# Side-chain changes in a minibinder for a FUS5-like esterase

The target was a FUS5-like esterase from rosids, possibly a single domain of it.

Target sequence: MLGSQLRSRKPRILCLHGFRTSGEILKKMMGKWPDAVLEKFDFDFPDALFPAKGKSDIEGLYDPPYYEWYQVNKVECFNFEECIAYIEDYMIKHGPFDGLLGFSQVK

Starting binder: MSEEEVEEIIKKIEEEGVVFIALYLEPREDEDGKKYLYLRVKPFPDENDPDPDVKLLAAVFKRRIERLKKREQ

Folding the sequences together gives this model.
């Protein structure tokens, strides 16, 4: 018979914070939503792998530490593929996940 | 965020054939200039989007969908 575990779980969503912010900061930003909304999901807020290597646009509004998922610079110190691998490994260790959440500046 | 909009998202997750969903946080301003985050479903995130946050989300989403489709058929 089908077990109850398929019907008892809220959707688990992996939340990818913005550039030079953090999982805690994103949690605080989303925490302004009504509790009725927040209770519908099981949100998870990992920090990106690498510490921020420069100023963050939200300094003074939210406390450090700040992180970057990947680095866009002239030296190419970190590539996009390592970031993807980290996130996939995270999803294996902390999953199962039903979706992803991230920022978008454009509608 | 309205409860109605969230209920639509939950409904999509529960529908047959949807195995993994992508959501966007869209920064917005109300009439008084106060900033808030709006949650939106993004069915086809673009890997080539100039926004680094969208690019990352799209790449992870695409890989996850491809893995799930291999398993499902």
């Amino acid at each position: 018979m089908l077990g109850s575990q398929l019907r008892s779980r809220k959707p688990r969503i992996l939340c990818l914070h913005g550039f030079r912010t953090s999982g805690e900061i994103l949690k605080k930003m989303m925490g302004k939503w009504p509790d009725a909304v927040l209770e519908k999901f099981d949100f998870d807020f990992p920090d990106a792998l690498f510490p921020a290597k420069g100023k963050s646009d939200i300094e003074g509004l939210y406390d450090p530490p700040y992180y970057e998922w990947y680095q866009v610079n002239k030296v190419e110190c970190f590539n996009f593929e390592e970031c993807i691998a980290y996130i996939e490994d995270y999803m294996i260790k902390h999953g199962p996940f039903d979706g992803l959440l991230g920022f978008s500046q454009v509608k | 965020m309205s409860e109605e909009e969230v209920e639509e998202i939950i409904k999509k997750i529960e529908e047959e054939g949807v195995v993994f969903i992508a959501l966007y946080l869209e920064p917005r301003e109300d009439e008084d200039g106060k900033k808030y985050l709006y949650l939106r479903v993004k069915p086809f995130p673009d890997e080539n989007d100039p926004d680094p946050d969208v690019k990352l989300l799209a790449a992870v989403f695409k890989r996850r969908i491809e893995r799930l489709k291999k398993r499902e058929q």

All structures were computed, and every effect on binding was judged from a predicted interface, not measured.

## Trial 1

The starting design, the first template, received histidine in place of Phe20 and aspartate in place of Arg28, both on strand 1. Phe20 had rested against target Met91 and Phe97 through Leu100; Arg28 had no lasting partner. With these changes, the binder likely ranked below the template. His20 retained only target Leu100, and Asp28 touched nothing steadily. A polar ring may have suited this largely hydrophobic patch less well.

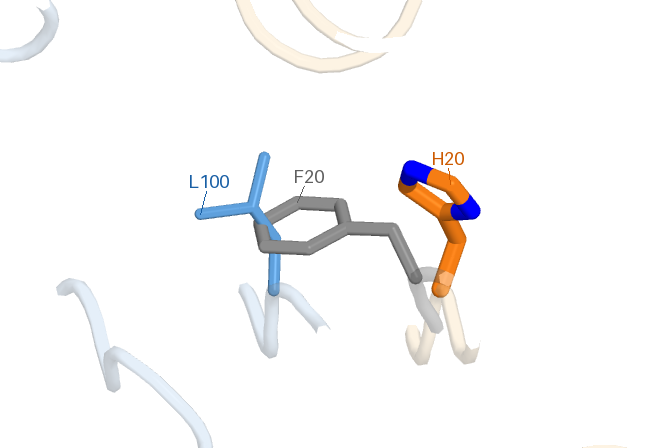
Histidine in place of Phe20 near target Leu100, with the old binder overlaid on the new pose (old side chain gray, new orange, target blue). These views use one predicted model apiece and draw its polar contacts as dashes; some don't hold up in repeat predictions, and the text doesn't count them.

## Trial 2

Valine went in place of Ile9, which met target Phe41 from helix 1, and asparagine in place of loop residue Asp51, which hydrogen-bonded to the backbone of target Gln105. The pair was predicted to compromise affinity. Val9 still reached Phe41, while Asn51 only grazed target Ser104 and Gln105. Either the smaller hydrophobe or the lost bond could have contributed.

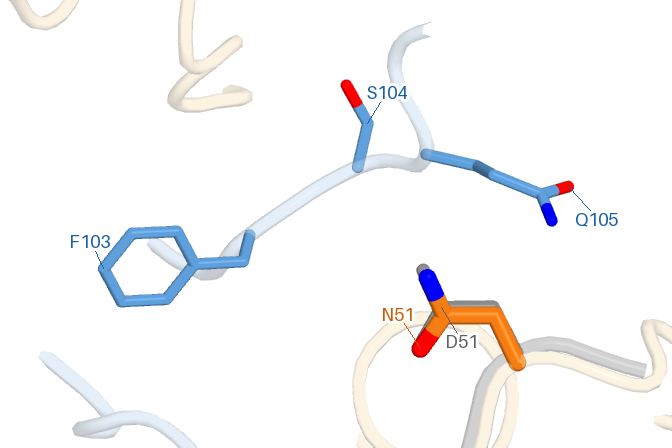
Asparagine in place of Asp51, with target Phe103, Ser104 and Gln105.

## Trial 3

This trial put glutamine in place of Glu26, which skimmed target Ser104 and Val106 from strand 1, and histidine in place of Asp51, the hydrogen-bond partner of target Gln105. The modelled variant seemed to bind about as strongly as the template. Gln26 lost contact, and His51 lay against Gln105 without the bond, suggesting that it was dispensable.

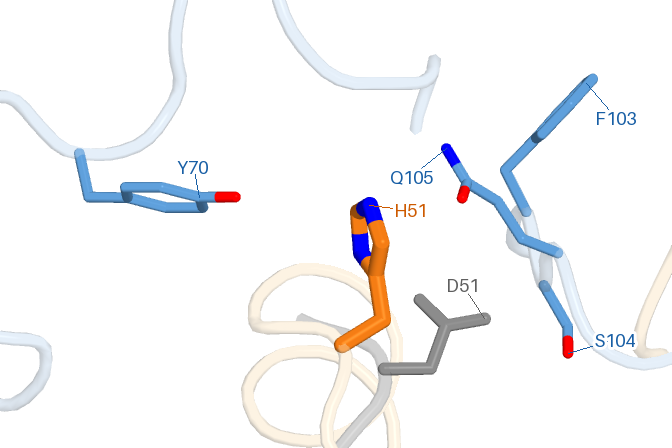
Histidine in place of Asp51, with target Tyr70 and Phe103 through Gln105.

## Trial 4

Strand 1 took alanine in place of Ile21, whose backbone paired with target Asp98 and Leu100, and aspartate in place of the lightly engaged Glu26. The binder likely ranked below the template. Ala21 preserved the pairing and Asp26 met target Val106, so these contacts did not explain the decline. Alanine's weaker preference for strands was one possibility.

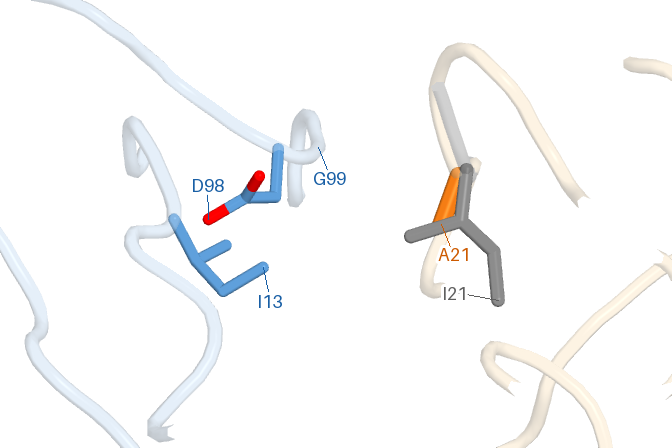
Alanine in place of Ile21, with target Ile13, Asp98 and Gly99.

## Trial 5

Serine went in place of Ile10, a helix 1 neighbor of target Phe41, and phenylalanine in place of Leu23, which touched target Ile13 and Leu101 from strand 1. The changes were predicted to weaken binding. Phe23 kept its contacts and backbone bonds and added Phe41, whereas Ser10 disengaged. The ring may have fitted poorly, or failed to make up for the missing isoleucine.

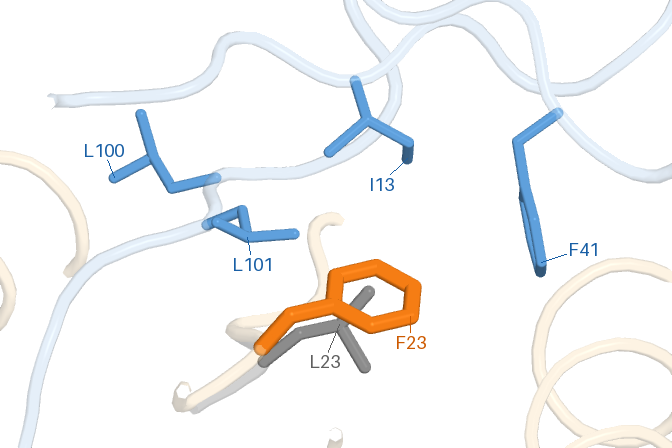
Phenylalanine in place of Leu23, with target Ile13, Phe41, Leu100 and Leu101.

## Trial 6

The changes were tyrosine in place of Arg40, uninvolved on strand 2, and tryptophan in place of Leu57, which faced target Leu101 and Gly102 from helix 2. Predicted binding seemed about as strong as the template's. Tyr40 stayed off the target, and Trp57 lay along target Gly102 through Ser104. Binder Asp51, Val54 and Ala59 lost contacts, perhaps offsetting the ring's reach.

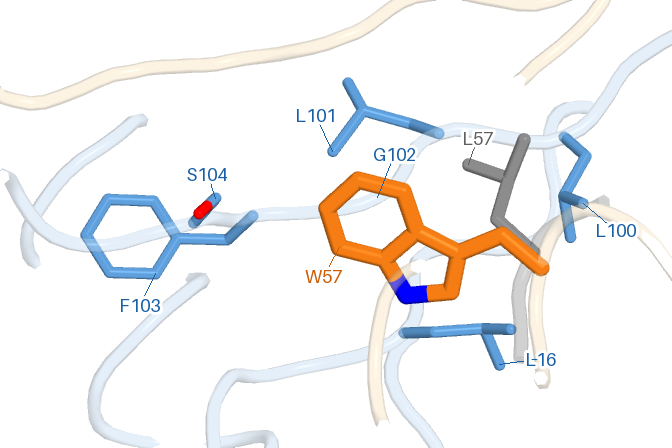
Tryptophan in place of Leu57, with target Leu16 and Leu100 through Ser104.

## Trial 7

Methionine went in place of Ala22, which grazed target Leu100 from strand 1, and alanine in place of Leu57, beside target Leu101 and Gly102. With both, the binder likely ranked above the template, and it became the new one. Met22 stretched across target Gly102, Phe103 and Ser104, while Ala57 kept only faint contacts. Strand 1 also changed register, with binder Leu23 pairing with target Gly102 and Ser104 instead of Leu100 and Gly102. Shrinking one side chain plausibly made room for the other, though neither change was tested alone.

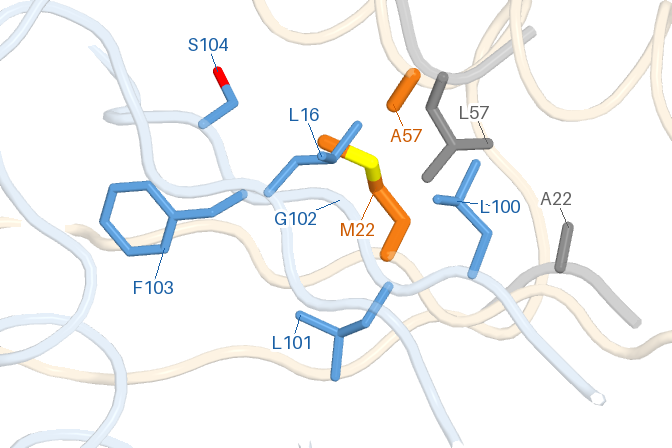
Alanine in place of Leu57 and methionine in place of Ala22, with target Leu16 and Leu100 through Ser104.

## Trial 8

Helix 1 received glutamate in place of Ile10, now without a steady partner, and tyrosine in place of Ile13, which touched target Pro11 and Asp98. The changes sharply compromised predicted affinity. Glu10 merely brushed target Lys40, and Tyr13 lost Pro11 and only skimmed Asp98. A charge and a bulky ring probably fitted badly on this hydrophobic face of the helix.

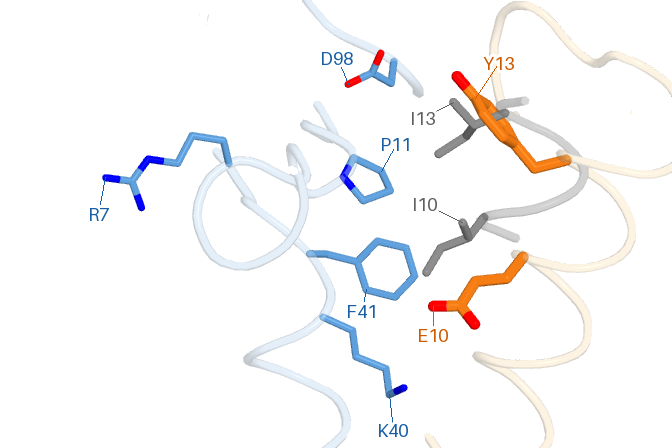
Tyrosine in place of Ile13 and glutamate in place of Ile10, with target Arg7, Pro11, Lys40, Phe41 and Asp98.

## Trial 9

Asparagine went in place of Met1, which lay on target Trp33 and Val37, and glutamine in place of Glu14, unengaged on helix 1. The variant seemed to bind less strongly than the template in the prediction. Asn1 left the target, Gln14 grazed target Arg7 and Arg9, and the pose shifted. The methionine may have been a hydrophobic anchor for the binder's N-terminus.

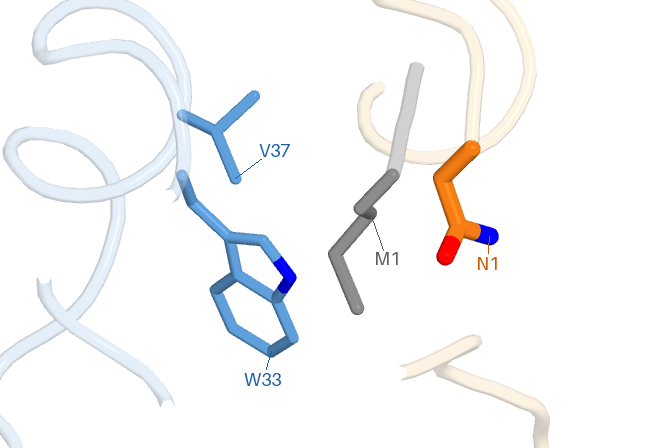
Asparagine in place of Met1, with target Trp33 and Val37.

## Trial 10

Strand 1 took tyrosine in place of Phe20, now touching only target Leu100, and lysine in place of Leu23, nestled among target Met30, Trp33, Leu101 and Phe103. The binder likely ranked below the template. Tyr20 hardly reached Leu100. Lys23 met target Leu26, Leu101 and Gly102 but lost its backbone pairing, probably because a charge was unwelcome among these nonpolar residues.

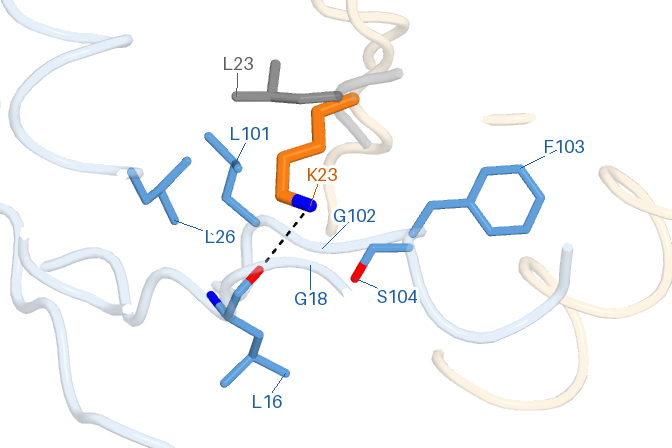
Lysine in place of Leu23, with target Leu16, Gly18, Leu26 and Leu101 through Ser104.

## Trial 11

Helix 1 received tyrosine in place of Glu3, which skimmed target Ala36 and Val37, and leucine in place of Val6, seated against target Val37, Lys40 and Phe41. The pair was predicted to reduce affinity. Tyr3 found target Pro34, but Leu6 kept only Val37. The larger side chains may have held the helix away from the target.

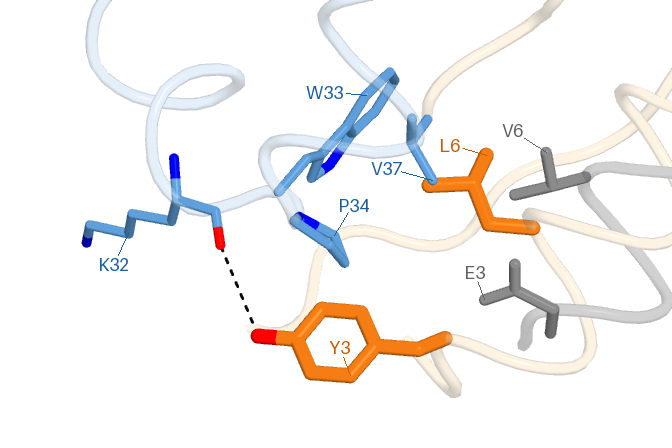
Leucine in place of Val6 and tyrosine in place of Glu3, with target Lys32, Trp33, Pro34 and Val37 and the old binder overlaid on the new pose.

## Trial 12

Lysine went in place of the unengaged Glu14, and asparagine in place of Phe20, next to target Leu100. Modelled binding seemed weaker than the template's. Lys14 found no partner, and Asn20 only brushed target Leu100 and Leu101. As with histidine and tyrosine, a more polar residue at position 20 accompanied a decline, suggesting a preference for phenylalanine.

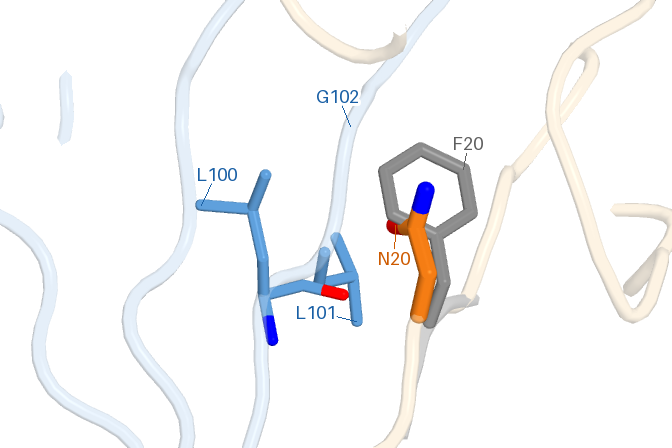
Asparagine in place of Phe20, with target Leu100, Leu101 and Gly102.

## Trial 13

Helix 2 took tryptophan in place of Ala57, lightly touching target Leu16, Leu100 and Gly102, and tyrosine in place of Arg63, which formed salt bridges with target Glu81 and Glu88. The binder likely ranked far below the template. Tyr63 traded the bridges for a hydrogen bond to Glu88. Trp57 pressed on Leu16 and Gly102, and binder Met22 lost target Phe103. Tryptophan had been tolerated alongside Ala22, so crowding with Met22, the lost charge, or both were plausible causes.

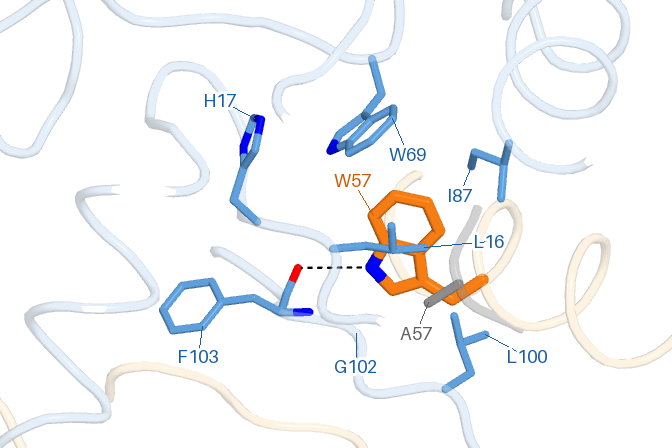
Tryptophan in place of Ala57, with target residues including Leu16, Trp69, Gly102 and Phe103.

## Trial 14

Glutamine went in place of Ile13, beside target Pro11 and Asp98, and valine in place of Leu56, which reached from helix 2 to target Trp69, Phe80, Cys83 and Ile87. The changes severely compromised predicted affinity. The complex could not be modelled reliably, leaving no new contacts to interpret. Hydrophobic packing may have weakened on both helices at once.

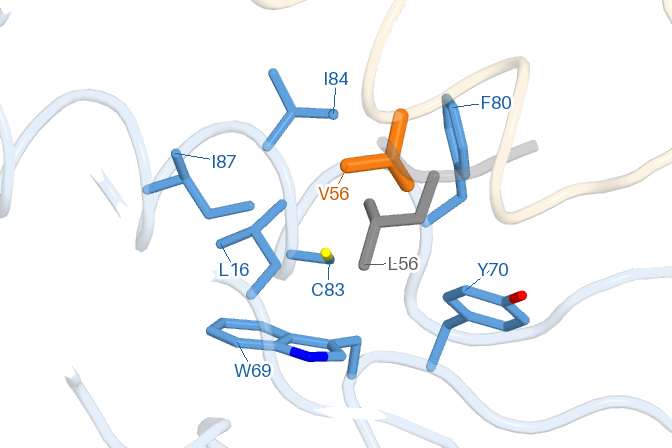
Valine in place of Leu56, with target residues including Trp69, Phe80, Cys83 and Ile87.

## Trial 15

Alanine went in place of Val6, against target Val37, Lys40 and Phe41, and tyrosine in place of Arg64, which hydrogen-bonded from helix 2 to the backbone of target Phe97. The variant seemed to bind more strongly in the prediction and became the template. Tyr64 kept the bond and added packing against target Met91 and Phe97. Ala6 retained valine's partners, while binder Glu7 gained a salt bridge to Lys40. A closer-seated helix and added aromatic contact could each have helped.

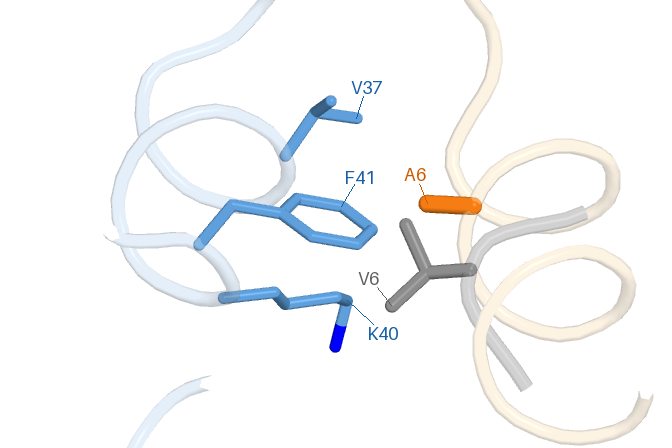
Alanine in place of Val6, with target Val37, Lys40 and Phe41.

## Trial 16

The changes were proline in place of Leu23, backbone-paired with target Gly102 and Ser104, and phenylalanine in place of Val60, which met target Ile84, Ile87 and Leu100 from helix 2. The binder likely ranked far below the template. The pose moved, and Pro23 lost the pairing along with target Met30 and Trp33. Phe60 spread to target Phe80, Cys83 and Phe103. Proline, lacking an amide hydrogen, probably disrupted the shared sheet, though the ring's bulk may also have mattered.

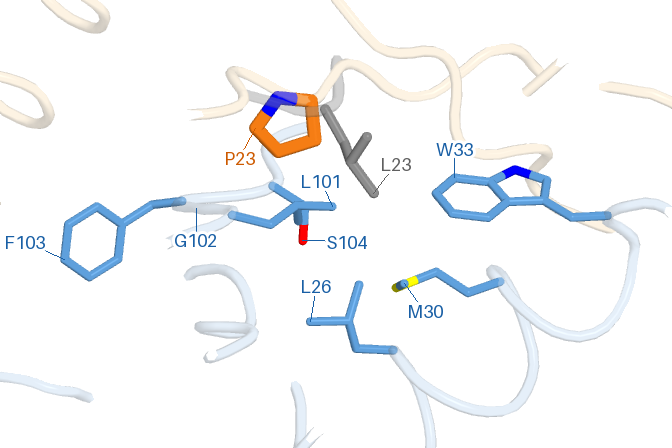
Proline in place of Leu23, with target Leu26, Met30, Trp33 and Leu101 through Ser104.

## Trial 17

Glutamine went in place of Leu39, which touched target Trp33 and Phe103 from strand 2, and glutamate in place of Asp53, hydrogen-bonded from helix 2 to target Tyr70. The pair was predicted to spare affinity and was not carried forward. Gln39 hydrogen-bonded to Trp33 and the backbone of target Met29, and Glu53 to the backbone of target Phe19. These bonds may have balanced the lost contacts.

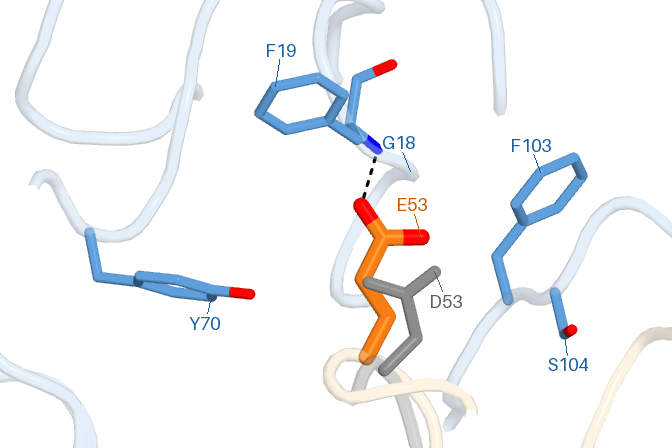
Glutamate in place of Asp53, with target Gly18, Phe19, Tyr70, Phe103 and Ser104.

## What the predictions favored

The best design came from trial 15 and ranked far above the start, with a confidently predicted interface. It carried alanine in place of Val6, methionine in place of Ala22, alanine in place of Leu57 and tyrosine in place of Arg64.

Final binder: MSEEEAEEIIKKIEEEGVVFIMLYLEPREDEDGKKYLYLRVKPFPDENDPDPDVKLAAAVFKRYIERLKKREQ

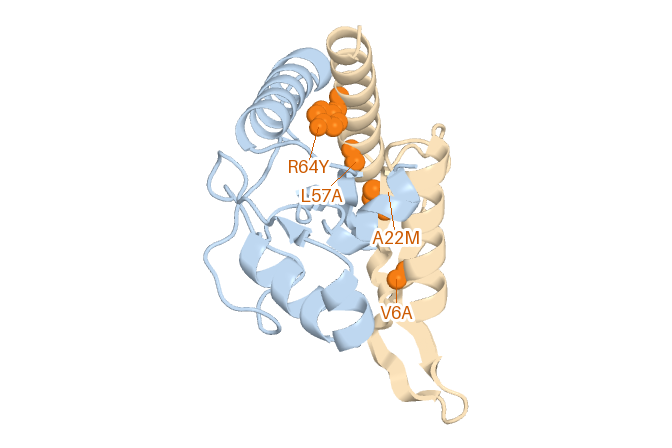
The final complex, with the target pale blue, the binder pale orange and the changed side chains as orange spheres.

Because changes came in pairs, each preference remained an inference. The predictions favored a binder strand, Val19 through Leu25, paired with target Asp98 through Val106. It worked best with nonpolar Phe20 and Ile21, flexible Met22 beside a small residue at 57, and leucine at 23 facing target Met30 and Trp33.

On binder helix 1, they favored a small residue at 6, isoleucines at 9, 10 and 13, and Glu7 opposite target Lys40, with hydrophobic Met1 just before the helix. On helix 2, they favored aliphatic Leu56 and Val60 near target Ile84 and Ile87, positive Arg63 facing target Glu81 and Glu88, and aromatic Tyr64 against target Met91 and Phe97.

Binder positions 39, 40, 51 and 53 accepted some substitutions. The predictions argued against proline or charge at 23, polar residues at 1, 10, 13 and 20, shortening Leu56, and extra bulk at 6, at 60, or at 57 once Met22 was present.